# Minibinder design against RnfG

The target is the RnfG subunit of the Na+-translocating ferredoxin:NAD+ oxidoreductase RNF from Polynucleobacter.

Target sequence: MTLSLTLMGGVNPCVIAKTYLSVEEAKQVIFPGKYFSRVKFDISEEIRRELKKISGIHHPLSKSQFWLANDGTWFIVDEVVGKHEMITYAVGINHLGKITEVQILEYNETYGHQIREVSWRNQFIEKDSRHQIRLNHDIANISGATLSCKHVTDGIRRLMALHSLLLRKLKSHDAV

Starting minibinder: MKITLDPEEDFRENLATLIRFLEKAIDSGASKETVERERKNIESFIKQAKAFVANLDDIKKSQ

This is the structural model for those sequences.
């Protein structure tokens, strides 16, 4: 990951990338000692359309990274735009389709760093695709971080919908 | 549906991370319990990776 590119990227010094955990570190912090295999797959246009409807997000998942463990656990790294800059976050989903962890890996906005706080991130734990996962409904806002809260919440809702529509069907094979 | 995998790259990158965690624990003077936990994480990782590679053909058949 190239922090130097972000640090050198603009005339506005407040637009400086802040990477907190690498993808590899996040996997082992969240799931110590667990083996994940990187998975690549195609998402049909029908599913893409449904994801847009559910989440309101128009940018694609093409940069998102998906890892699967033998026990059906998914580790997913995704990006959403906060106010003006990218937010990179990770979600752990267990074999029952429930969120077990949310982490902010990289945050480039000047304000709104409070979304990294455990108290805000814990609101997602144990939710699944049947929950609303919507700001100011089942996910509380943080004053001064509303767009970041909204867009991360929308991103997580998109991933849970994707899990329900597709990823749960990709189960790691019950290799004996 | 097709799944594309790179088990050697996944293994190498993940193992390097776990080794760094163990080294950090040793270098910082962490407790015996902490160092042993990091070592067991590496052992668990290797065991799971071996199981995954052993069953790779089954994974491809389900595509």
């Amino acid at each position: 990951m190239t922090l130097s590119l972000t640090l050198m990227g603009g005339v506005n010094p407040c637009v400086i990338a802040k990477t907190y955990l690498s993808v590899e570190e996040a996997k082992q912090v969240i799931f110590p000692g667990k083996y994940f295999s990187r998975v690549k797959f195609d998402i049909s246009e029908e599913i893409r359309r449904e994801l847009k409807k559910i989440s309101g997000i128009h940018h694609p998942l093409s940069k998102s990274q998906f890892w699967l463990a033998n026990d059906g656990t998914w580790f997913i790294v995704d990006e959403v735009v906060g106010k003006h800059e990218m937010i990179t976050y990770a979600v752990g989903i267990n074999h029952l389709g429930k969120i077990t962890e949310v982490q902010i890996l990289e945050y480039n906005e000047t304000y709104g760093h409070q979304i990294r706080e455990v108290s805000w991130r814990n609101q997602f734990i144990e939710k699944d695709s049947r929950h609303q996962i919507r700001l100011n409904h089942d996910i509380a806002n943080i004053s001064g971080a509303t767009l970041s809260c909204k867009h991360v919440t929308d991103g997580i809702r998109r991933l849970m919908a994707l899990h329900s529509l597709l990823l749960r069907k990709l189960k790691s094979h019950d290799a004996v | 549906m097709k799944i594309t995998l790179d088990p050697e790259e996944d293994f190498r990158e993940n193992l390097a991370t776990l080794i760094r965690f163990l080294e950090k624990a040793i270098d910082s003077g962490a407790s015996k319990e902490t160092v042993e936990r990091e070592r067991k994480n590496i052992e668990s990782f290797i065991k799971q990776a071996k199981a995954f590679v052993a069953n790779l053909d089954d994974i491809k058949k389900s595509q």

All structures and effects on binding described here come from a prediction model, not from laboratory measurement.

Candidate 1. L18D, in the binder's first helix, ranks lower than the starting design, which serves as the template. Leu18 rests against target Gln28, whereas the shorter aspartate hardly reaches it. Despite new hydrogen bonds elsewhere, replacing a nonpolar contact with a charge appears costly.

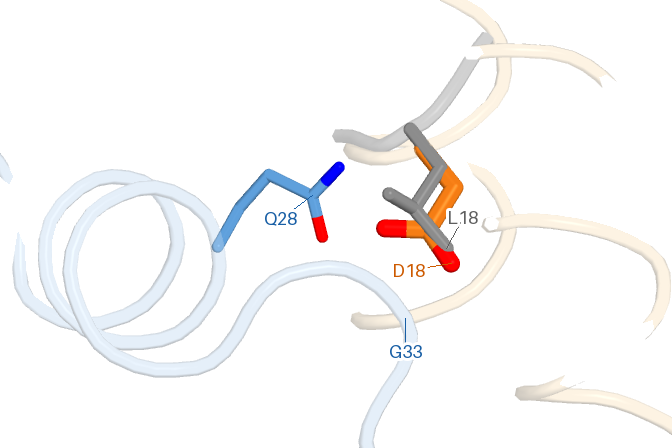
L18D near target Gln28 and Gly33, with the old side chain in gray, the new one in orange and target residues in blue. These views use one predicted model apiece and draw its polar contacts as dashes; the description keeps to bonds found in a majority of the models.

Candidate 2. I3L, in the binder's N-terminal loop, also ranks lower. Leucine keeps the isoleucine's contact with target Val39 and adds target Leu170, so the contacts do not explain the drop. The template keeps Ile3.

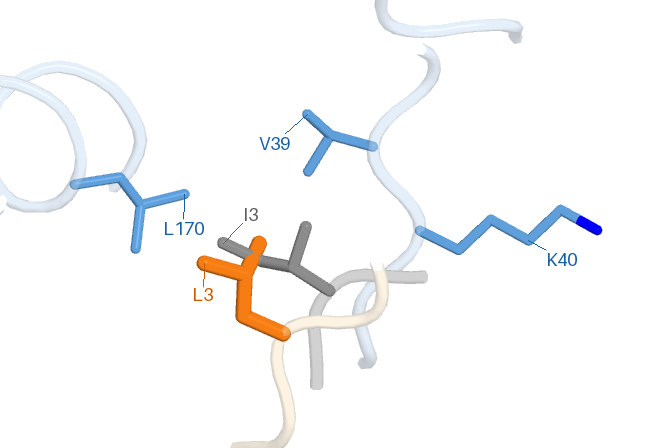
I3L with target Val39, Lys40 and Leu170.

Candidate 3. With D58S, late in the binder's second helix, the ranking is about unchanged. Neither aspartate nor serine touches the target consistently, which may be why removing the charge matters little.

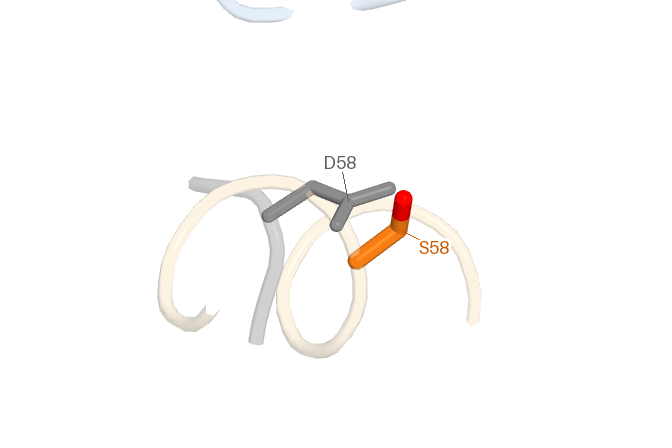
Close-up of D58S, with no target residue near enough to draw.

Candidate 4. R20A, in the first helix, ranks about level with the template. Binder Arg20 only grazes target Glu25, and alanine has no stable contact. Although their charges are opposite, the arginine and glutamate seem to contribute little as a pair.

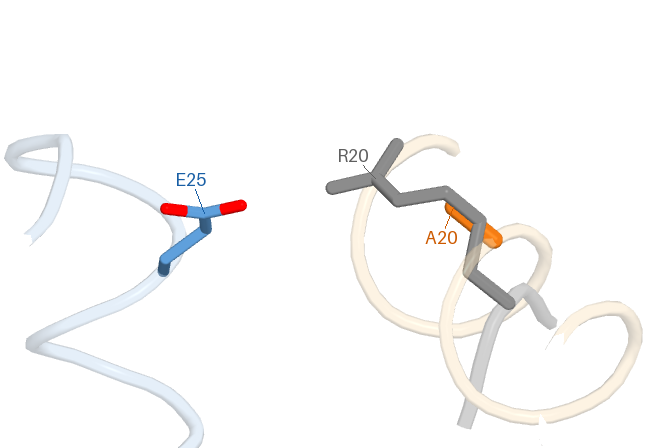
R20A and target Glu25.

Candidate 5. N41Q, in the second helix, lowers the ranking. Both amides lie against target Pro32 and Gly33. Glutamine's extra methylene may fit less well against this loop, but the contacts show no clear cause.

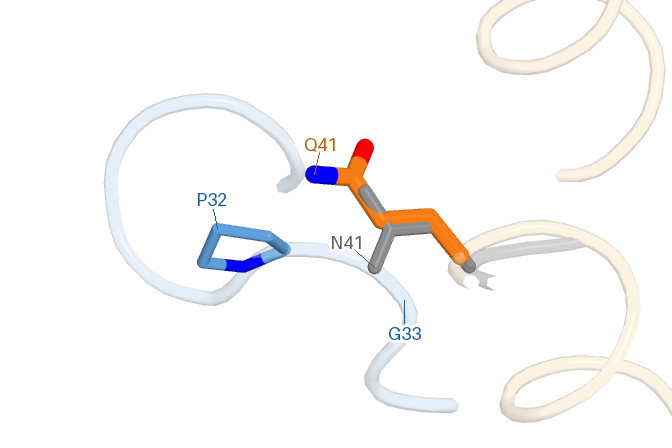
N41Q beside target Pro32 and Gly33.

Candidate 6. The N-terminal loop mutation L5A ranks lower. Binder Leu5 leans on target Val39, a contact that alanine cannot maintain, and the backbone hydrogen bond between binder Thr4 and target Lys40 disappears too. A larger nonpolar side chain probably helps hold this loop against the target.

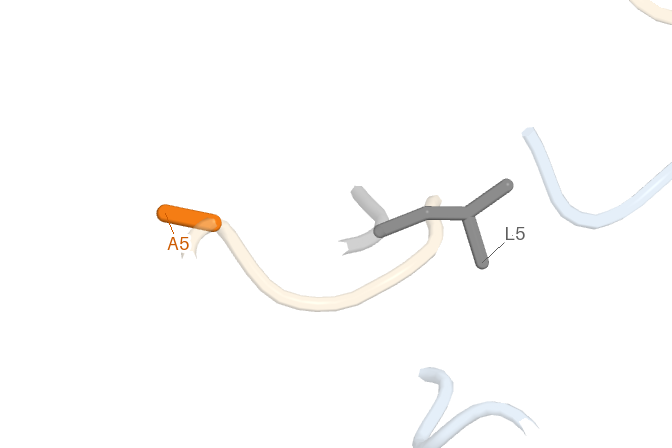
L5A, with the old binder laid onto the new pose and no target residue close enough to draw.

Candidate 7. K2Q, in the same loop, leaves the ranking essentially where it was. The lysine brushes target Lys40 and Phe41, and the glutamine only Phe41. With so little contact, losing the positive charge seems unimportant.

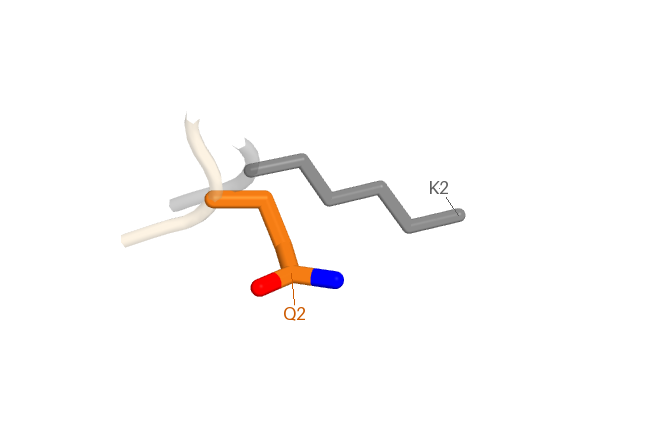
Close-up of K2Q, with no target residue within drawing range.

Candidate 8. L5H ranks lower than the template. Histidine retains the leucine's contact with target Val39, reaches target Ser37 and Ser172, and hydrogen-bonds to Ser37. The added contacts bring no benefit, perhaps because a polar ring is a poorer partner for valine than a hydrocarbon side chain.

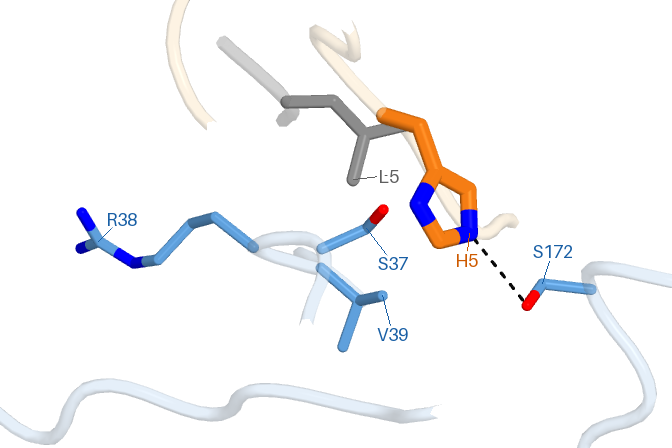
L5H among target Ser37, Arg38, Val39 and Ser172.

Candidate 9. R20V makes no appreciable difference to the ranking. Valine gives up the arginine's marginal contact with target Glu25, and binder Thr17 also loses touch with that residue. As with alanine, the result suggests that position 20 does little at the interface.

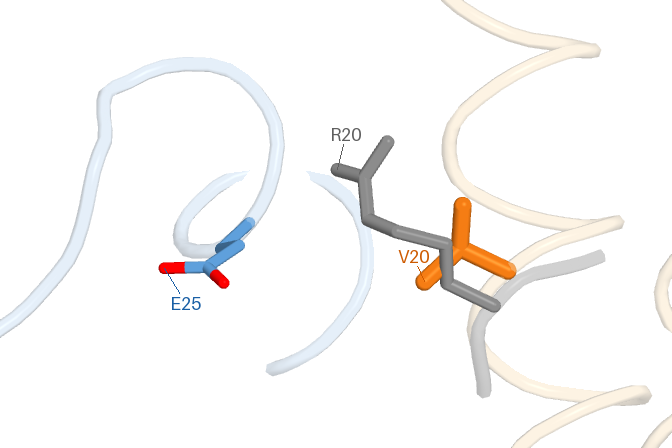
R20V and target Glu25.

Candidate 10. D10Y, in the first helix, ranks far lower. Binder Asp10 sits against target Ser37 and hydrogen-bonds to the backbone of target Arg38, while the tyrosine variant cannot be placed reliably on the target. A small carboxylate is well suited to accepting a backbone hydrogen bond, and the bulky ring probably cannot take its place.

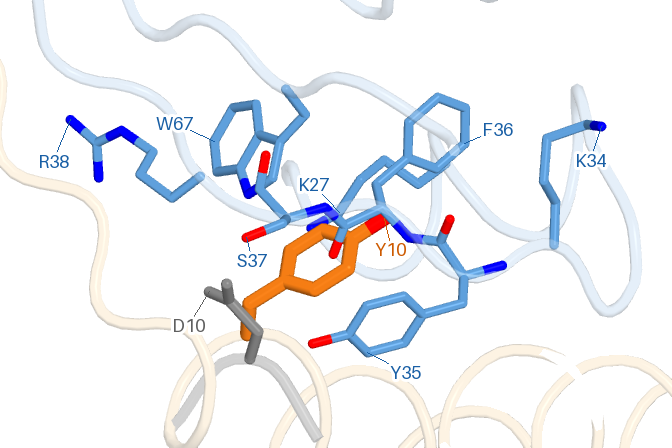
D10Y laid onto the earlier design's pose, near target Tyr35, Ser37, Arg38 and Trp67.

Candidate 11. Near the end of the second helix, I59V ranks about the same. Valine preserves the isoleucine's contact with target His173, so the smaller branched side chain seems sufficient. Binder Ile3 gains contacts with the target's C-terminal tail, to no evident advantage, and the starting design remains the template.

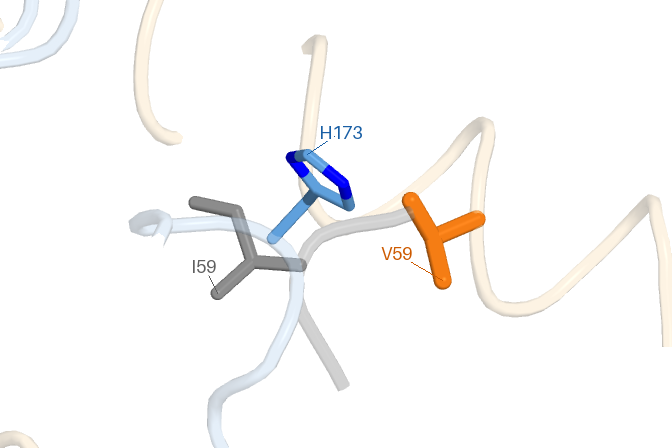
I59V by target His173, with the old binder laid onto the new pose.

Candidate 12. N14Q, in the first helix, ranks far higher and becomes the template. Binder Asn14 hydrogen-bonds to target Lys27. Glutamine instead lies against Lys27 and target Phe36 and hydrogen-bonds to the Phe36 backbone, so its extra length plausibly brings the amide to a better partner. Binder Asp10 also gains contact with target Trp67, and binder Ser44 bonds to the backbone of target Gly33. Both of those appear in candidate 1 as well, which points to the glutamine's own contacts as the likelier cause.

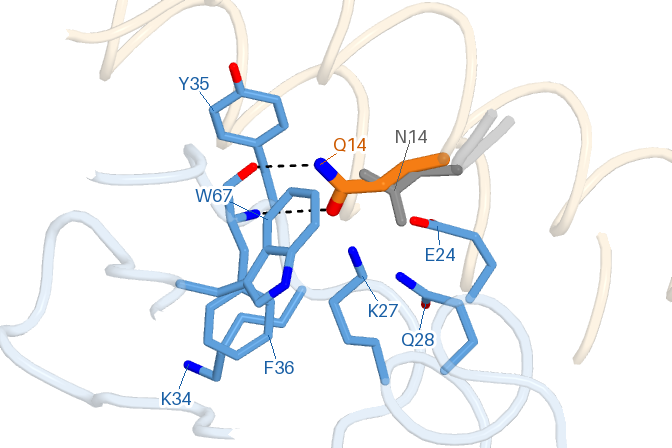
N14Q with target Lys27, Phe36 and neighboring residues.

Candidate 13. Q48W, in the second helix, ranks far lower than the new template. Binder Gln48 hydrogen-bonds to the backbone of target Gly33 and Tyr35 and rests on Lys34 between them. With tryptophan, the model finds no dependable binding arrangement. The indole cannot reproduce an amide's combined donor and acceptor roles, and it may also be too large.

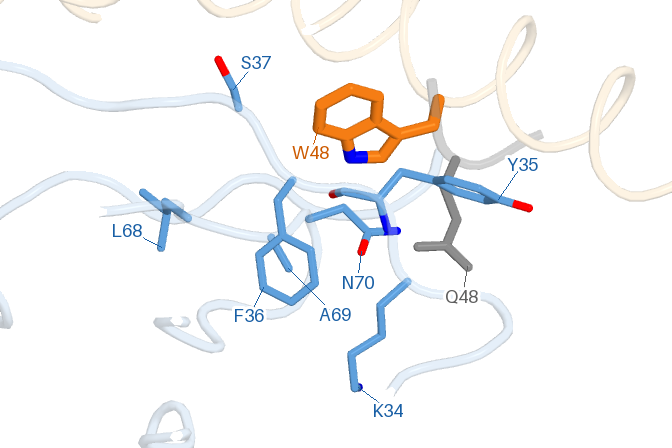
Q48W with target Lys34, Tyr35, Asn70 and neighboring residues.

Candidate 14. L5F ranks higher and is carried forward with N14Q as the template. Like leucine, phenylalanine contacts target Val39. Elsewhere, binder Phe52 picks up target Leu68 and Ala69, and binder Asn55 meets target His173. Taken with the alanine and histidine results, this suggests that position 5 benefits from a side chain that is both large and nonpolar.

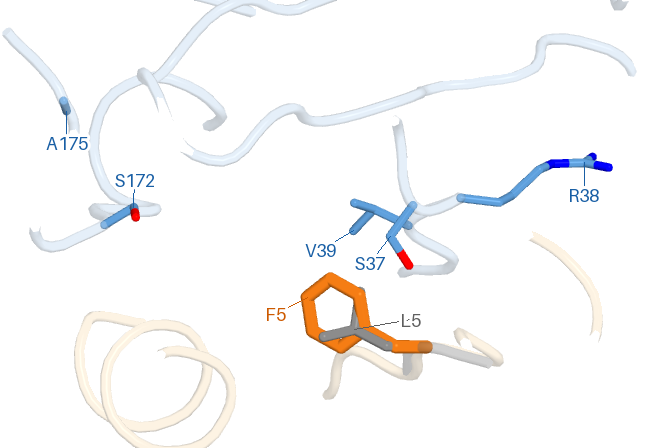
L5F with target Ser37, Arg38, Val39, Ser172 and Ala175.

Candidate 15. With L18E, the ranking falls far lower. Glutamate keeps the leucine's contact with target Gln28 and adds hydrogen bonds to it and to the backbone of target Gly33. However, the binder shifts: its Met1 leaves target Phe41 and Leu166, and its Ile3 leaves target Val39. Both acidic replacements at position 18 fare worse than leucine, suggesting that this site tolerates a negative charge poorly even when hydrogen bonds are available.

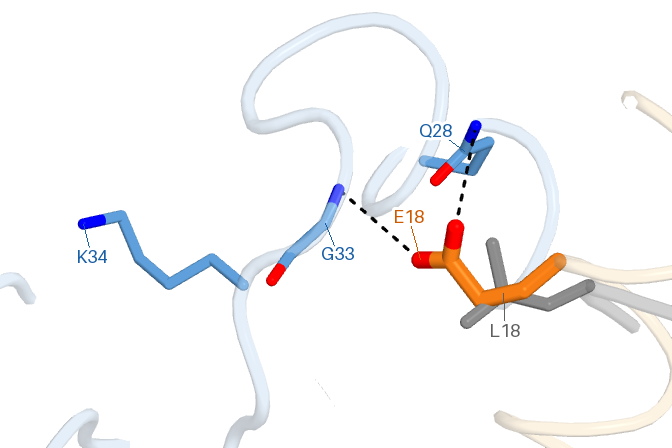
L18E near target Gln28, Gly33 and Lys34.

Candidate 16. F45L, in the second helix, ranks on a par with the template, which keeps Phe45. Leucine retains the backbone hydrogen bond to target Gly33 and the contact with target Tyr35, while binder Ser44 takes over the packing against Gly33. An aromatic ring therefore seems dispensable here.

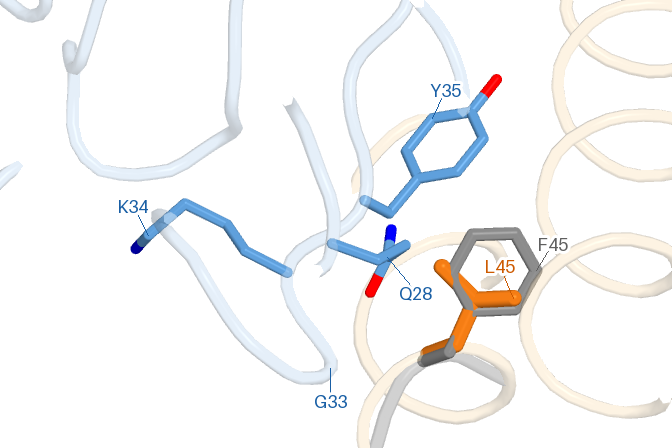
F45L with target Gln28, Gly33, Lys34 and Tyr35.

Candidate 17. E13L, in the first helix, ranks neither clearly higher nor lower and is not kept. Binder Glu13 lies close to the similarly charged target Glu24, which leucine scarcely touches. Removing the apparent repulsion yields no gain, possibly because water screens the charges.

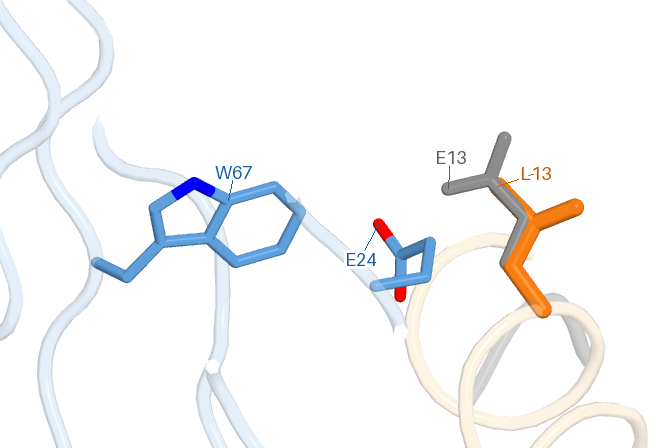
E13L with target Glu24 and Trp67.

Candidate 18. A49I, in the second helix, ranks far lower. Both side chains contact target Tyr35, but with isoleucine, binder Asp10 loses its contact with Tyr35 and its hydrogen bond to target Ser37, and binder Ile3 comes off target Val39. The bulkier, branched residue probably keeps the binder from seating closely, and new contacts elsewhere do not compensate.

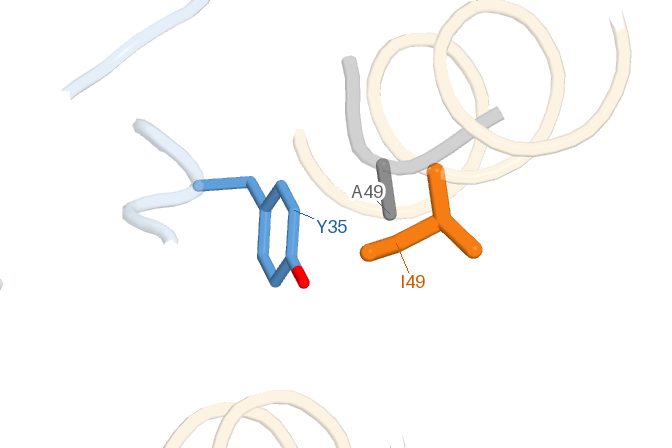
A49I against target Tyr35.

The best design overall is candidate 14, which carries L5F/N14Q. It ranks far higher than the starting design, and its interface is predicted with confidence.

Final sequence: MKITFDPEEDFREQLATLIRFLEKAIDSGASKETVERERKNIESFIKQAKAFVANLDDIKKSQ

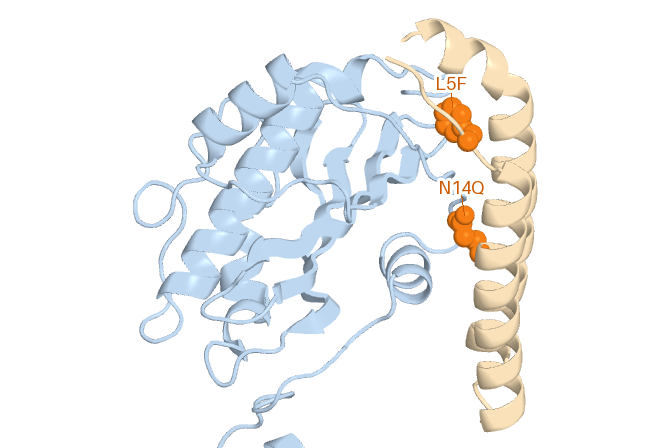
The final complex, with the target in pale blue, the binder in pale orange and the side chains that differ from the start as orange spheres.

The predictions favor a binder that hydrogen-bonds to the backbone of the target loop from Gly33 to Arg38. Binder Asp10, Gln14 and Gln48 do this, with a short carboxylate at position 10 and the longer amide at 14 and 48. Large aromatics at 10 or 48 are strongly disfavored, and asparagine is preferred to glutamine at 41.

The model also favors nonpolar contacts around these bonds: binder Phe5 and Ile3 on target Val39, and binder Leu18 on target Gln28. Against target Tyr35, it prefers the small alanine at position 49 and accepts phenylalanine or leucine at 45. Binder Met1, Phe21 and Phe52 add further packing, though no candidate tests them.

The substitutions to avoid, on these predictions, also include acids at 18, alanine or histidine at 5, leucine at 3 and isoleucine at 49. Positions 2, 13, 20, 58 and 59 tolerate the mutations tried. Extra contacts alone do not guarantee a higher rank, especially when existing ones are lost in exchange.